# Minibinder design against a YggU-like protein

The target is a YggU-like protein from Sordariomycetidae.

Target sequence: MNMVEWSVAPCGSSNLFLTSPSSIERHRKSDYEFQIKPNMSQLSSIRYVAATKKSPLATLLLKCHVKPGASKSREGVAAVTDDAVELCVSAQAREGEANKAVVIVLSKALGLAKSDLTITHGLKSRDKIVLINGKLAQGPEADVISRAQKLLRKASQV

Starting binder sequence: SEAAEDAALSADELLDQIARYVNRIKLYRKKRKKAGGKKAAKIDKILKRLKKRLKRLKRNLDAQ

Backbone model:
């Protein structure tokens, strides 16, 4: 029995005909799910930035936490968590040496040119935001996030 | 004003806008390399405005 009851009453009509219980329940479930569920299109560590008319190419943002002063053999992506992409670099955290190492590590992990990567925030901080341009960021948001996550997790595993 | 609008943005909104302005600047720089004369002057004016706003957005994010 496919019963969908919706009545739209004009002004001055009884409110008893405004909505069906199924319509109200669907709205409550949608509102409840939206309010409780985190934004499923975004991870804290990997953020999709959609194209607009004025900025016609989508981009990705990586929230990175950088551990400087690691041995050269440990340089790389250490982990991908919900809150950060954890990076180890051998450079000390000063004078842009760590920033260059971050770009190199991510360029290798993602298969991107260094020019596709920009540190947009946190130049003097262990907590950095890295913008990714180019074809990795293009396509449906869920696929883009999944692909970036897969590459970074693969780099973290050997 | 643009400054008032930028001051009202949340941290997440600032991150998104910074990304968009970085990308727009890159695109206009590419267009600038191919342009001459009057078109180049128009692009330079656009780049100046974009860079100014990007700098403000970054300052606002740092303040949070």
């Amino acid at each position: 029995m496919n019963m969908v009851e919706w009545s739209v009453a004009p002004c001055g009509s009884s409110n008893l005909f405004l909505t069906s219980p199924s319509s109200i329940e669907r709205h409550r479930k949608s509102d409840y799910e939206f309010q409780i569920k985190p934004n499923m299109s975004q991870l804290s560590s990997i953020r999709y930035v959609a194209a607009t008319k004025k900025s016609p190419l989508a981009t990705l943002l990586l929230k990175c936490h950088v551990k400087p002063g690691a041995s050269k053999s440990r340089e790389g992506v250490a982990a991908v968590t919900d809150d950060a992409v954890e990076l180890c670099v051998s450079a000390q955290a000063r004078e842009g040496e760590a920033n260059k190492a971050v770009v190199i590590v991510l360029s290798k992990a993602l298969g991107l040119a260094k020019s596709d990567l920009t540190i947009t925030h946190g130049l003097k901080s262990r907590d950095k935001i890295v913008l990714i341009n180019g074809k990795l960021a293009q396509g449906p948001e869920a696929d883009v996030i999944s692909r970036a996550q897969k590459l970074l997790r693969k780099a973290s595993q050997v | 004003s643009e400054a008032a609008e930028d001051a009202a943005l949340s941290a997440d909104e600032l991150l998104d806008q910074i990304a968009r302005y970085v990308n727009r600047i890159k695109l206009y720089r590419k267009k600038r390399k191919k342009a001459g004369g009057k078109k180049a002057a128009k692009i330079d004016k656009i780049l100046k405005r974009l860079k100014k706003r990007l700098k403000r957005l970054k300052r606002n994010l740092d303040a949070q």

All structures and binding outcomes here are computed predictions; none is a measurement.

## The target's strands and H121

The first mutant combines L to V at position 15 with L to N at position 27, and is predicted to be beneficial. Both sites are on the binder's second helix. L15 rests against target I129, while the shorter V15 also meets target L61, suggesting a better fit to this hydrophobic patch. L27 only grazes the target and N27 makes no lasting contact. Neither substitution can take sole credit, and both enter the working design.

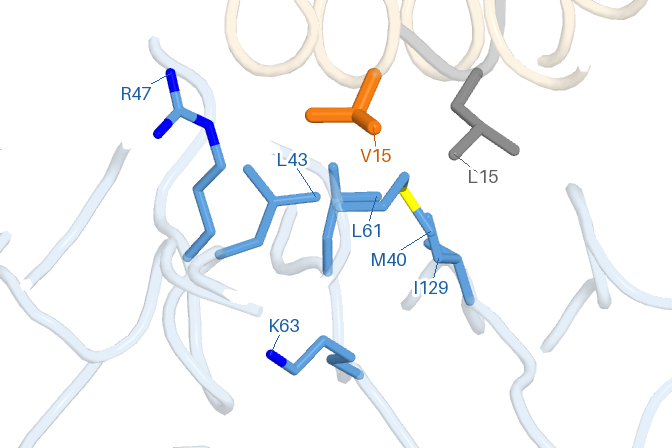
L to V at binder position 15 near target L61 and I129, with the old side chain gray, the new one orange and target residues blue. Here and below, any dashes link polar atoms that lie close in one sampled model; the discussion ignores those that don't recur across predictions.

With D to L at position 16 and L to Y at position 61, predicted binding is greatly reduced. Binder D16 forms a salt bridge with target R47 and lies against target V49; leucine still touches R47 but cannot pair with its charge. On the binder's third helix, Y61 keeps leucine's contact with target H121. The lost salt bridge is a plausible cost, as is the added bulk at 61.

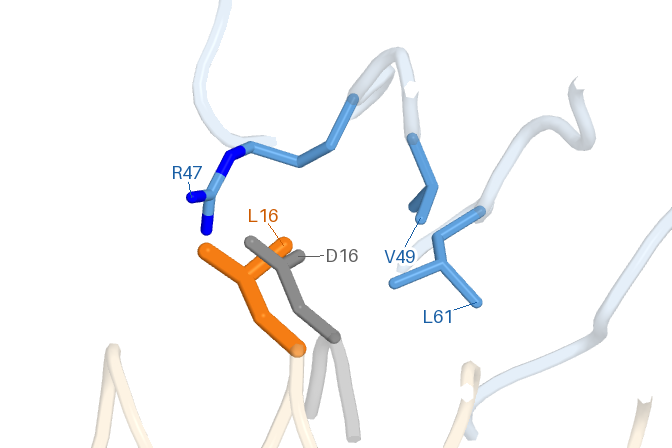
D to L at binder position 16, with target R47, V49 and L61.

V to N at position 22 plus L to Q at position 61 is computed to be strongly unfavorable. In the working design, V22 sits against target T120 and L131, and binder L61 against target H121. The mutant cannot be placed reliably on the target, so its contacts are unknown, but polar amides probably replace these nonpolar contacts poorly.

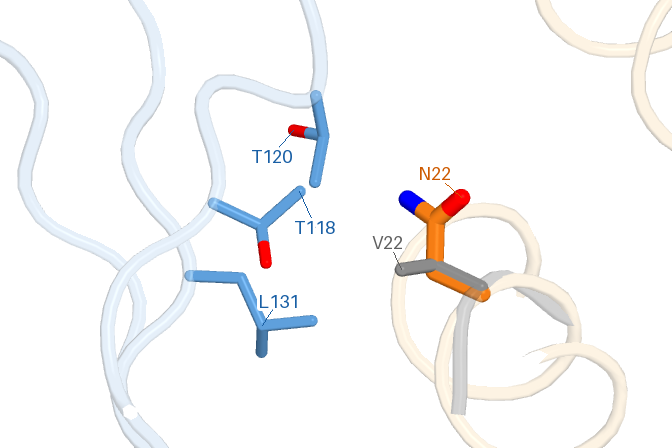
V to N at binder position 22, overlaid on the earlier design's pose beside target T118, T120 and L131.

Pairing V to A at position 22 with D to E at position 62 is expected to hurt badly. A22 hardly reaches target T120 and L131, whereas E62 retains the hydrogen bond from binder D62 to target H121. The small alanine likely leaves its site underfilled, though the longer acid may also contribute.

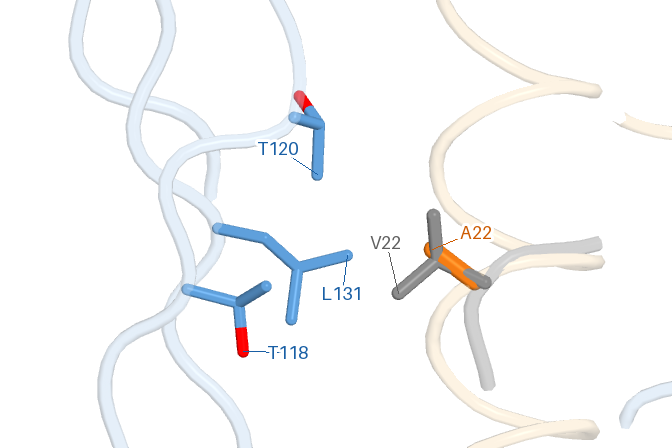
V to A at binder position 22, with target T118, T120 and L131.

## The target's loops and the ends of the interface

R to A at position 24, together with D to T at position 62, is predicted to be strongly deleterious. Binder R24 lies against target K54 despite their like charges. Alanine removes that repulsion but also the contact, and T62 loses the hydrogen bond to target H121. Either loss could matter.

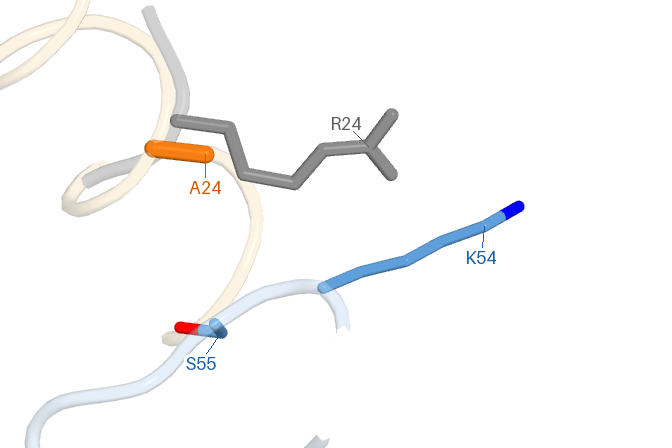
R to A at binder position 24, near target K54 and S55.

Predicted binding is sharply reduced by A to P at position 11 with L to A at position 50. Neither binder position holds a steady target contact before or after, so direct contacts do not explain the result. Proline may disturb the second helix, and alanine at 50 may weaken the binder's own packing.

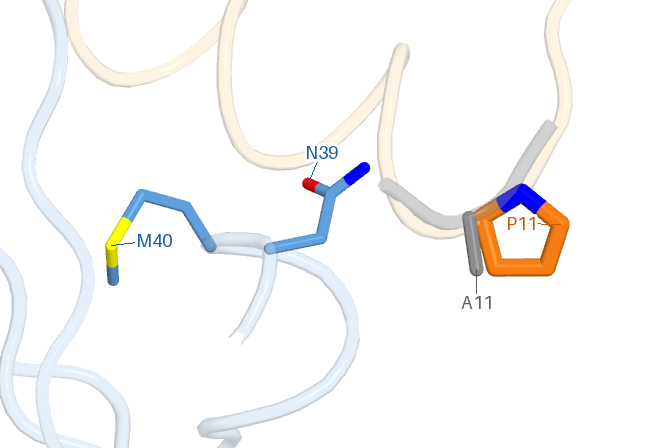
A to P at binder position 11, with target N39 and M40.

The mutant with D to Q at position 16 and N to L at position 23 is computed to be unfavorable. Q16 stays against target V49 but gives up the salt bridge to target R47. L23 touches target N133, but without the hydrogen bond that N23 makes. Both sites lose a polar interaction, which may account for the decline.

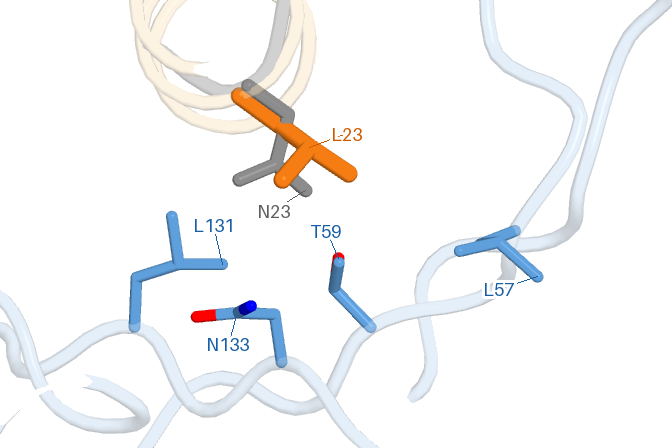
N to L at binder position 23, near target T59, L131 and N133.

I to L at position 18 and L to A at position 61 are together expected to hurt severely, and the model finds no trustworthy binding arrangement. Binder I18 only brushes target T120, so shortening the side chain that covers target H121 is the more obvious suspect.

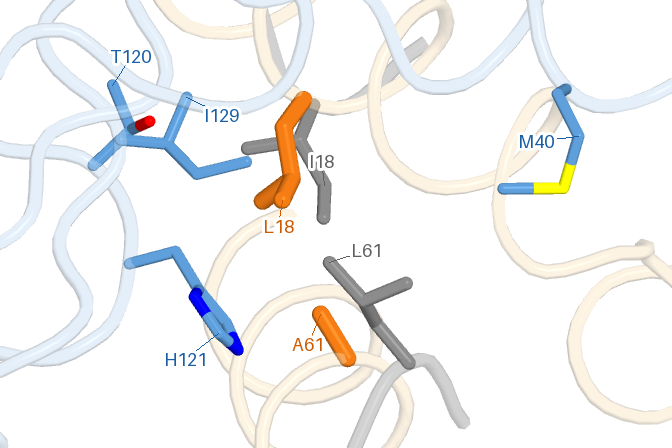
L to A at binder position 61 and I to L at position 18, with target M40, T120, H121 and I129.

D to G at position 12 with R to Y at position 24 is expected to help. In the working design D12 touches target L43, while G12 makes a backbone hydrogen bond to target R47. Y24 lies along target K54 and S55. Unlike alanine, tyrosine removes the positive charge while keeping a broad contact surface, which may suit this loop. Elsewhere, binder A19 gains contact with target L131 and binder Q64 with target N39, although binder R20 loses its contacts with target V49, A50 and T52. Both substitutions join the working design, with their separate shares unknown.

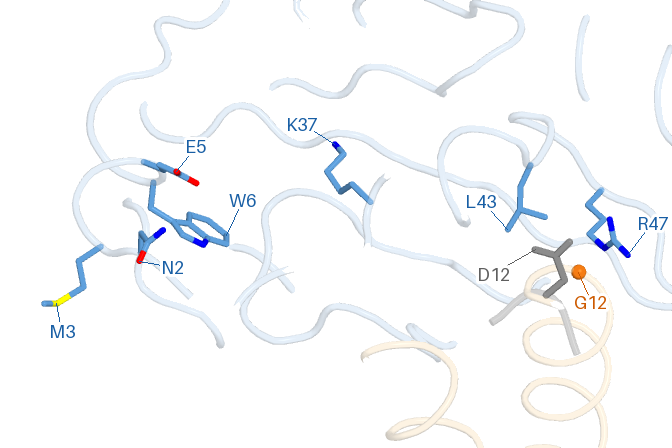
D to G at binder position 12, near target K37, L43 and R47.

R to Q at position 20 plus K to R at position 26 is predicted to be deleterious. Binder R20 rests on target S55, whereas Q20 merely skims target V49 and T52. Position 26 trades a hydrogen bond with target T118 for one with the backbone of target S115. Binder D16 also loses touch with target V49, so a looser fit around positions 16 and 20 may be responsible.

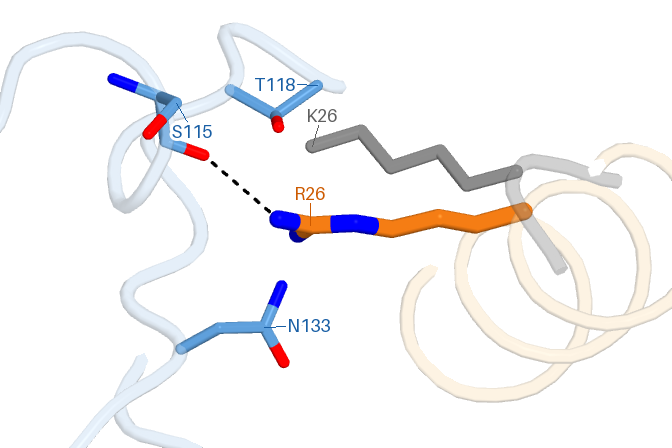
K to R at binder position 26, with target S115, T118 and N133.

## The binder's third helix against M40 and H121

Combining K to A at position 58 with L to F at position 61 is computed to be highly unfavorable, and leaves the binder's placement uncertain. In the working design, K58 donates a hydrogen bond to the backbone of target T120, and binder L61 now contacts target M40 as well as H121. Alanine cannot make that bond, and a rigid ring may fit poorly where leucine sits.

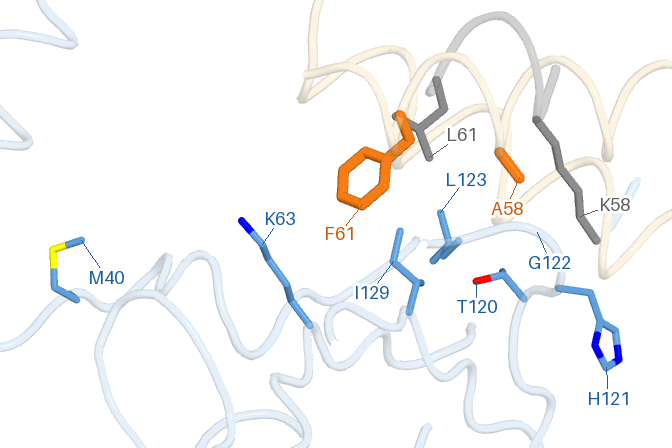
L to F at binder position 61 and K to A at position 58, with target M40, T120 and H121.

For A to L at position 11 with L to S at position 61, predicted binding is much reduced. Position 11 stays marginal, grazing target M40 instead of N39 and L43. S61 forms a hydrogen bond to target H121 in place of leucine's nonpolar contacts. The binder shifts, and its G12, K58 and D62 all lose their hydrogen bonds to the target, suggesting that leucine helps hold the whole arrangement in place.

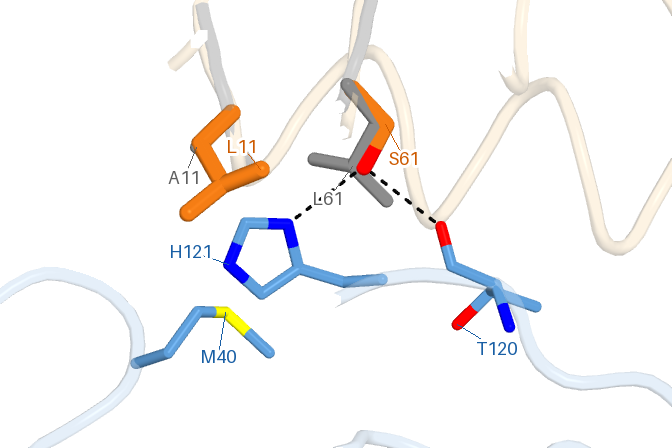
L to S at binder position 61 and A to L at position 11, with the old binder overlaid on the new pose beside target M40, T120 and H121.

V to R at position 15 alongside L to Y at position 61 is predicted to be very deleterious, with no dependable model of the complex. Binder V15 nestles among target L43, R47, L61 and I129. Arginine would bring bulk and positive charge to a largely hydrophobic site that already has an arginine, and tyrosine may crowd target M40 and H121.

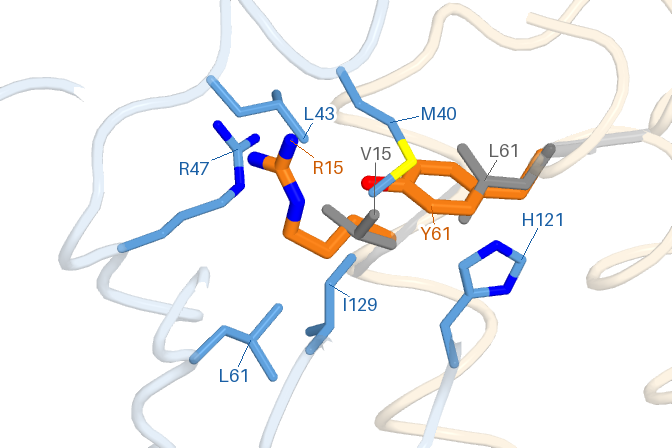
L to Y at binder position 61 and V to R at position 15, overlaid on the earlier design's pose with target M40, R47, L61, H121 and I129.

A mutant carrying L to I at position 61 and D to S at position 62 is expected to hurt greatly. Its position on the target is unresolved. Isoleucine keeps leucine's size but branches nearer the backbone, and serine is shorter than aspartate and uncharged, so both contacts with target H121 may suffer.

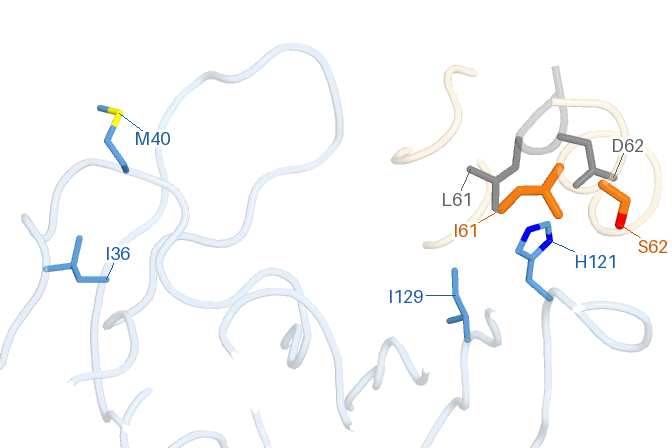
L to I at binder position 61 and D to S at position 62, near target M40 and H121.

N to H at position 23 with L to T at position 61 is computed to be very unfavorable, again without a credible bound structure. Histidine may not reproduce the hydrogen bond to target N133, and threonine offers less nonpolar surface to target M40 and H121.

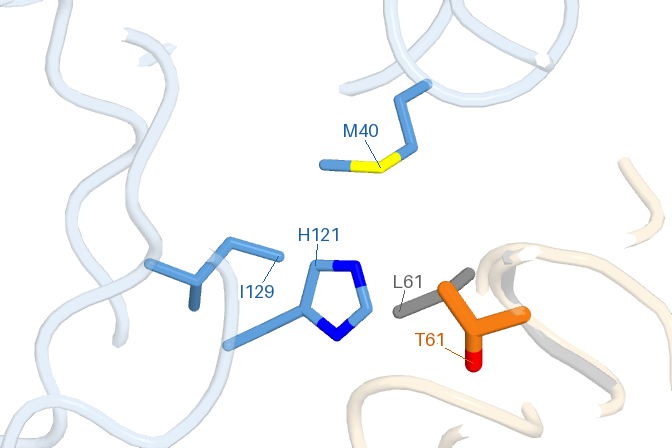
L to T at binder position 61, overlaid on the earlier design's pose with target M40, H121 and I129.

## The R47 and T118 sites

Predicted binding is heavily reduced with D to W at position 16 and A to I at position 63, and the model cannot settle the binder on the target. Binder A63 has no regular target contact. The likelier cause is tryptophan, which is bulky and cannot form the salt bridge to target R47.

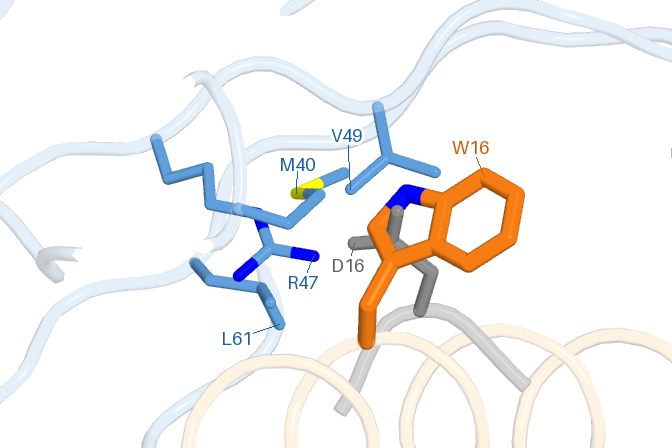
D to W at binder position 16, with target R47, V49 and L61.

K to H at position 26 with A to L at position 63 is predicted to be neutral. H26 loses the hydrogen bond to target T118, and L63 just brushes target K37. That bond appears dispensable, unless the leucine offsets its loss. The working design stays as it is.

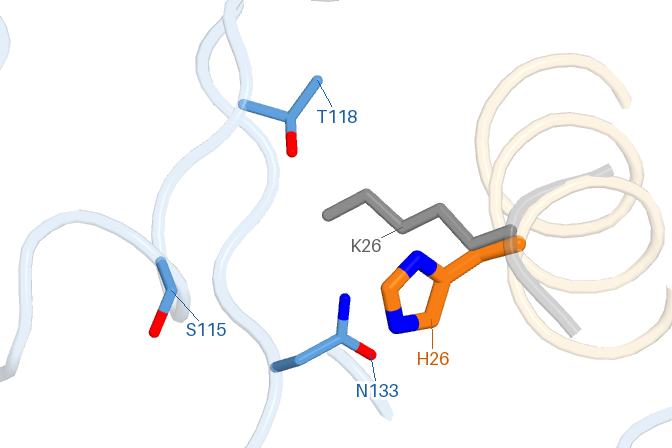
K to H at binder position 26, near target S115, T118 and N133.

## What the target favors

The best design carries D to G at position 12, L to V at position 15, R to Y at position 24 and L to N at position 27. Its predicted binding is greatly improved over the start, and its interface is modelled with confidence.

Final binder sequence: SEAAEDAALSAGELVDQIARYVNYIKNYRKKRKKAGGKKAAKIDKILKRLKKRLKRLKRNLDAQ

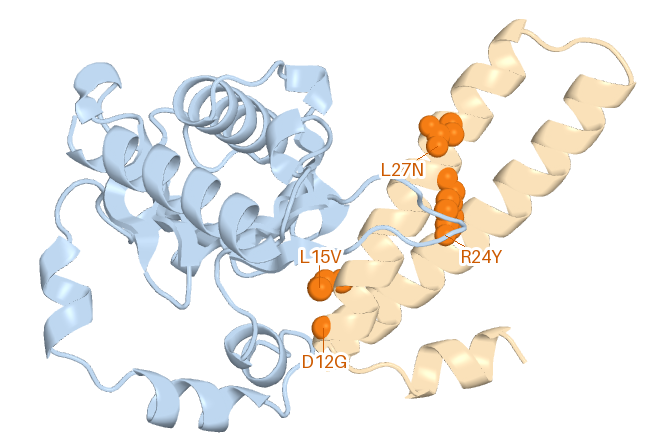
The whole final complex, with the target pale blue, the binder pale orange and side chains that differ from the start as orange spheres.

Every mutant changes two positions, so preferences at single sites are inferences. On the binder's second helix, the predictions favor compact nonpolar residues against the target's strands: V15 at target L61 and I129, A19 at target L61 and L131, and V22 at target T120 and L131. Around these, they favor binder G12 and D16 at target R47, N23 bonded to target N133, and R20 and an uncharged aromatic Y24 along the target's K54–S55 loop. Position 26 seems more tolerant.

On the third helix, the predictions favor leucine at 61 against target M40 and H121, flanked by hydrogen bonds from binder K58 to the target's T120 backbone and from D62 to target H121. Every mutant that replaces binder L61 or D62 is computed to be strongly unfavorable, even when the replacement is similar. The predictions also argue against losing the acid at 16, putting arginine at 15, making 22 smaller or polar, and risking the binder's fold with proline at 11 or alanine at 50.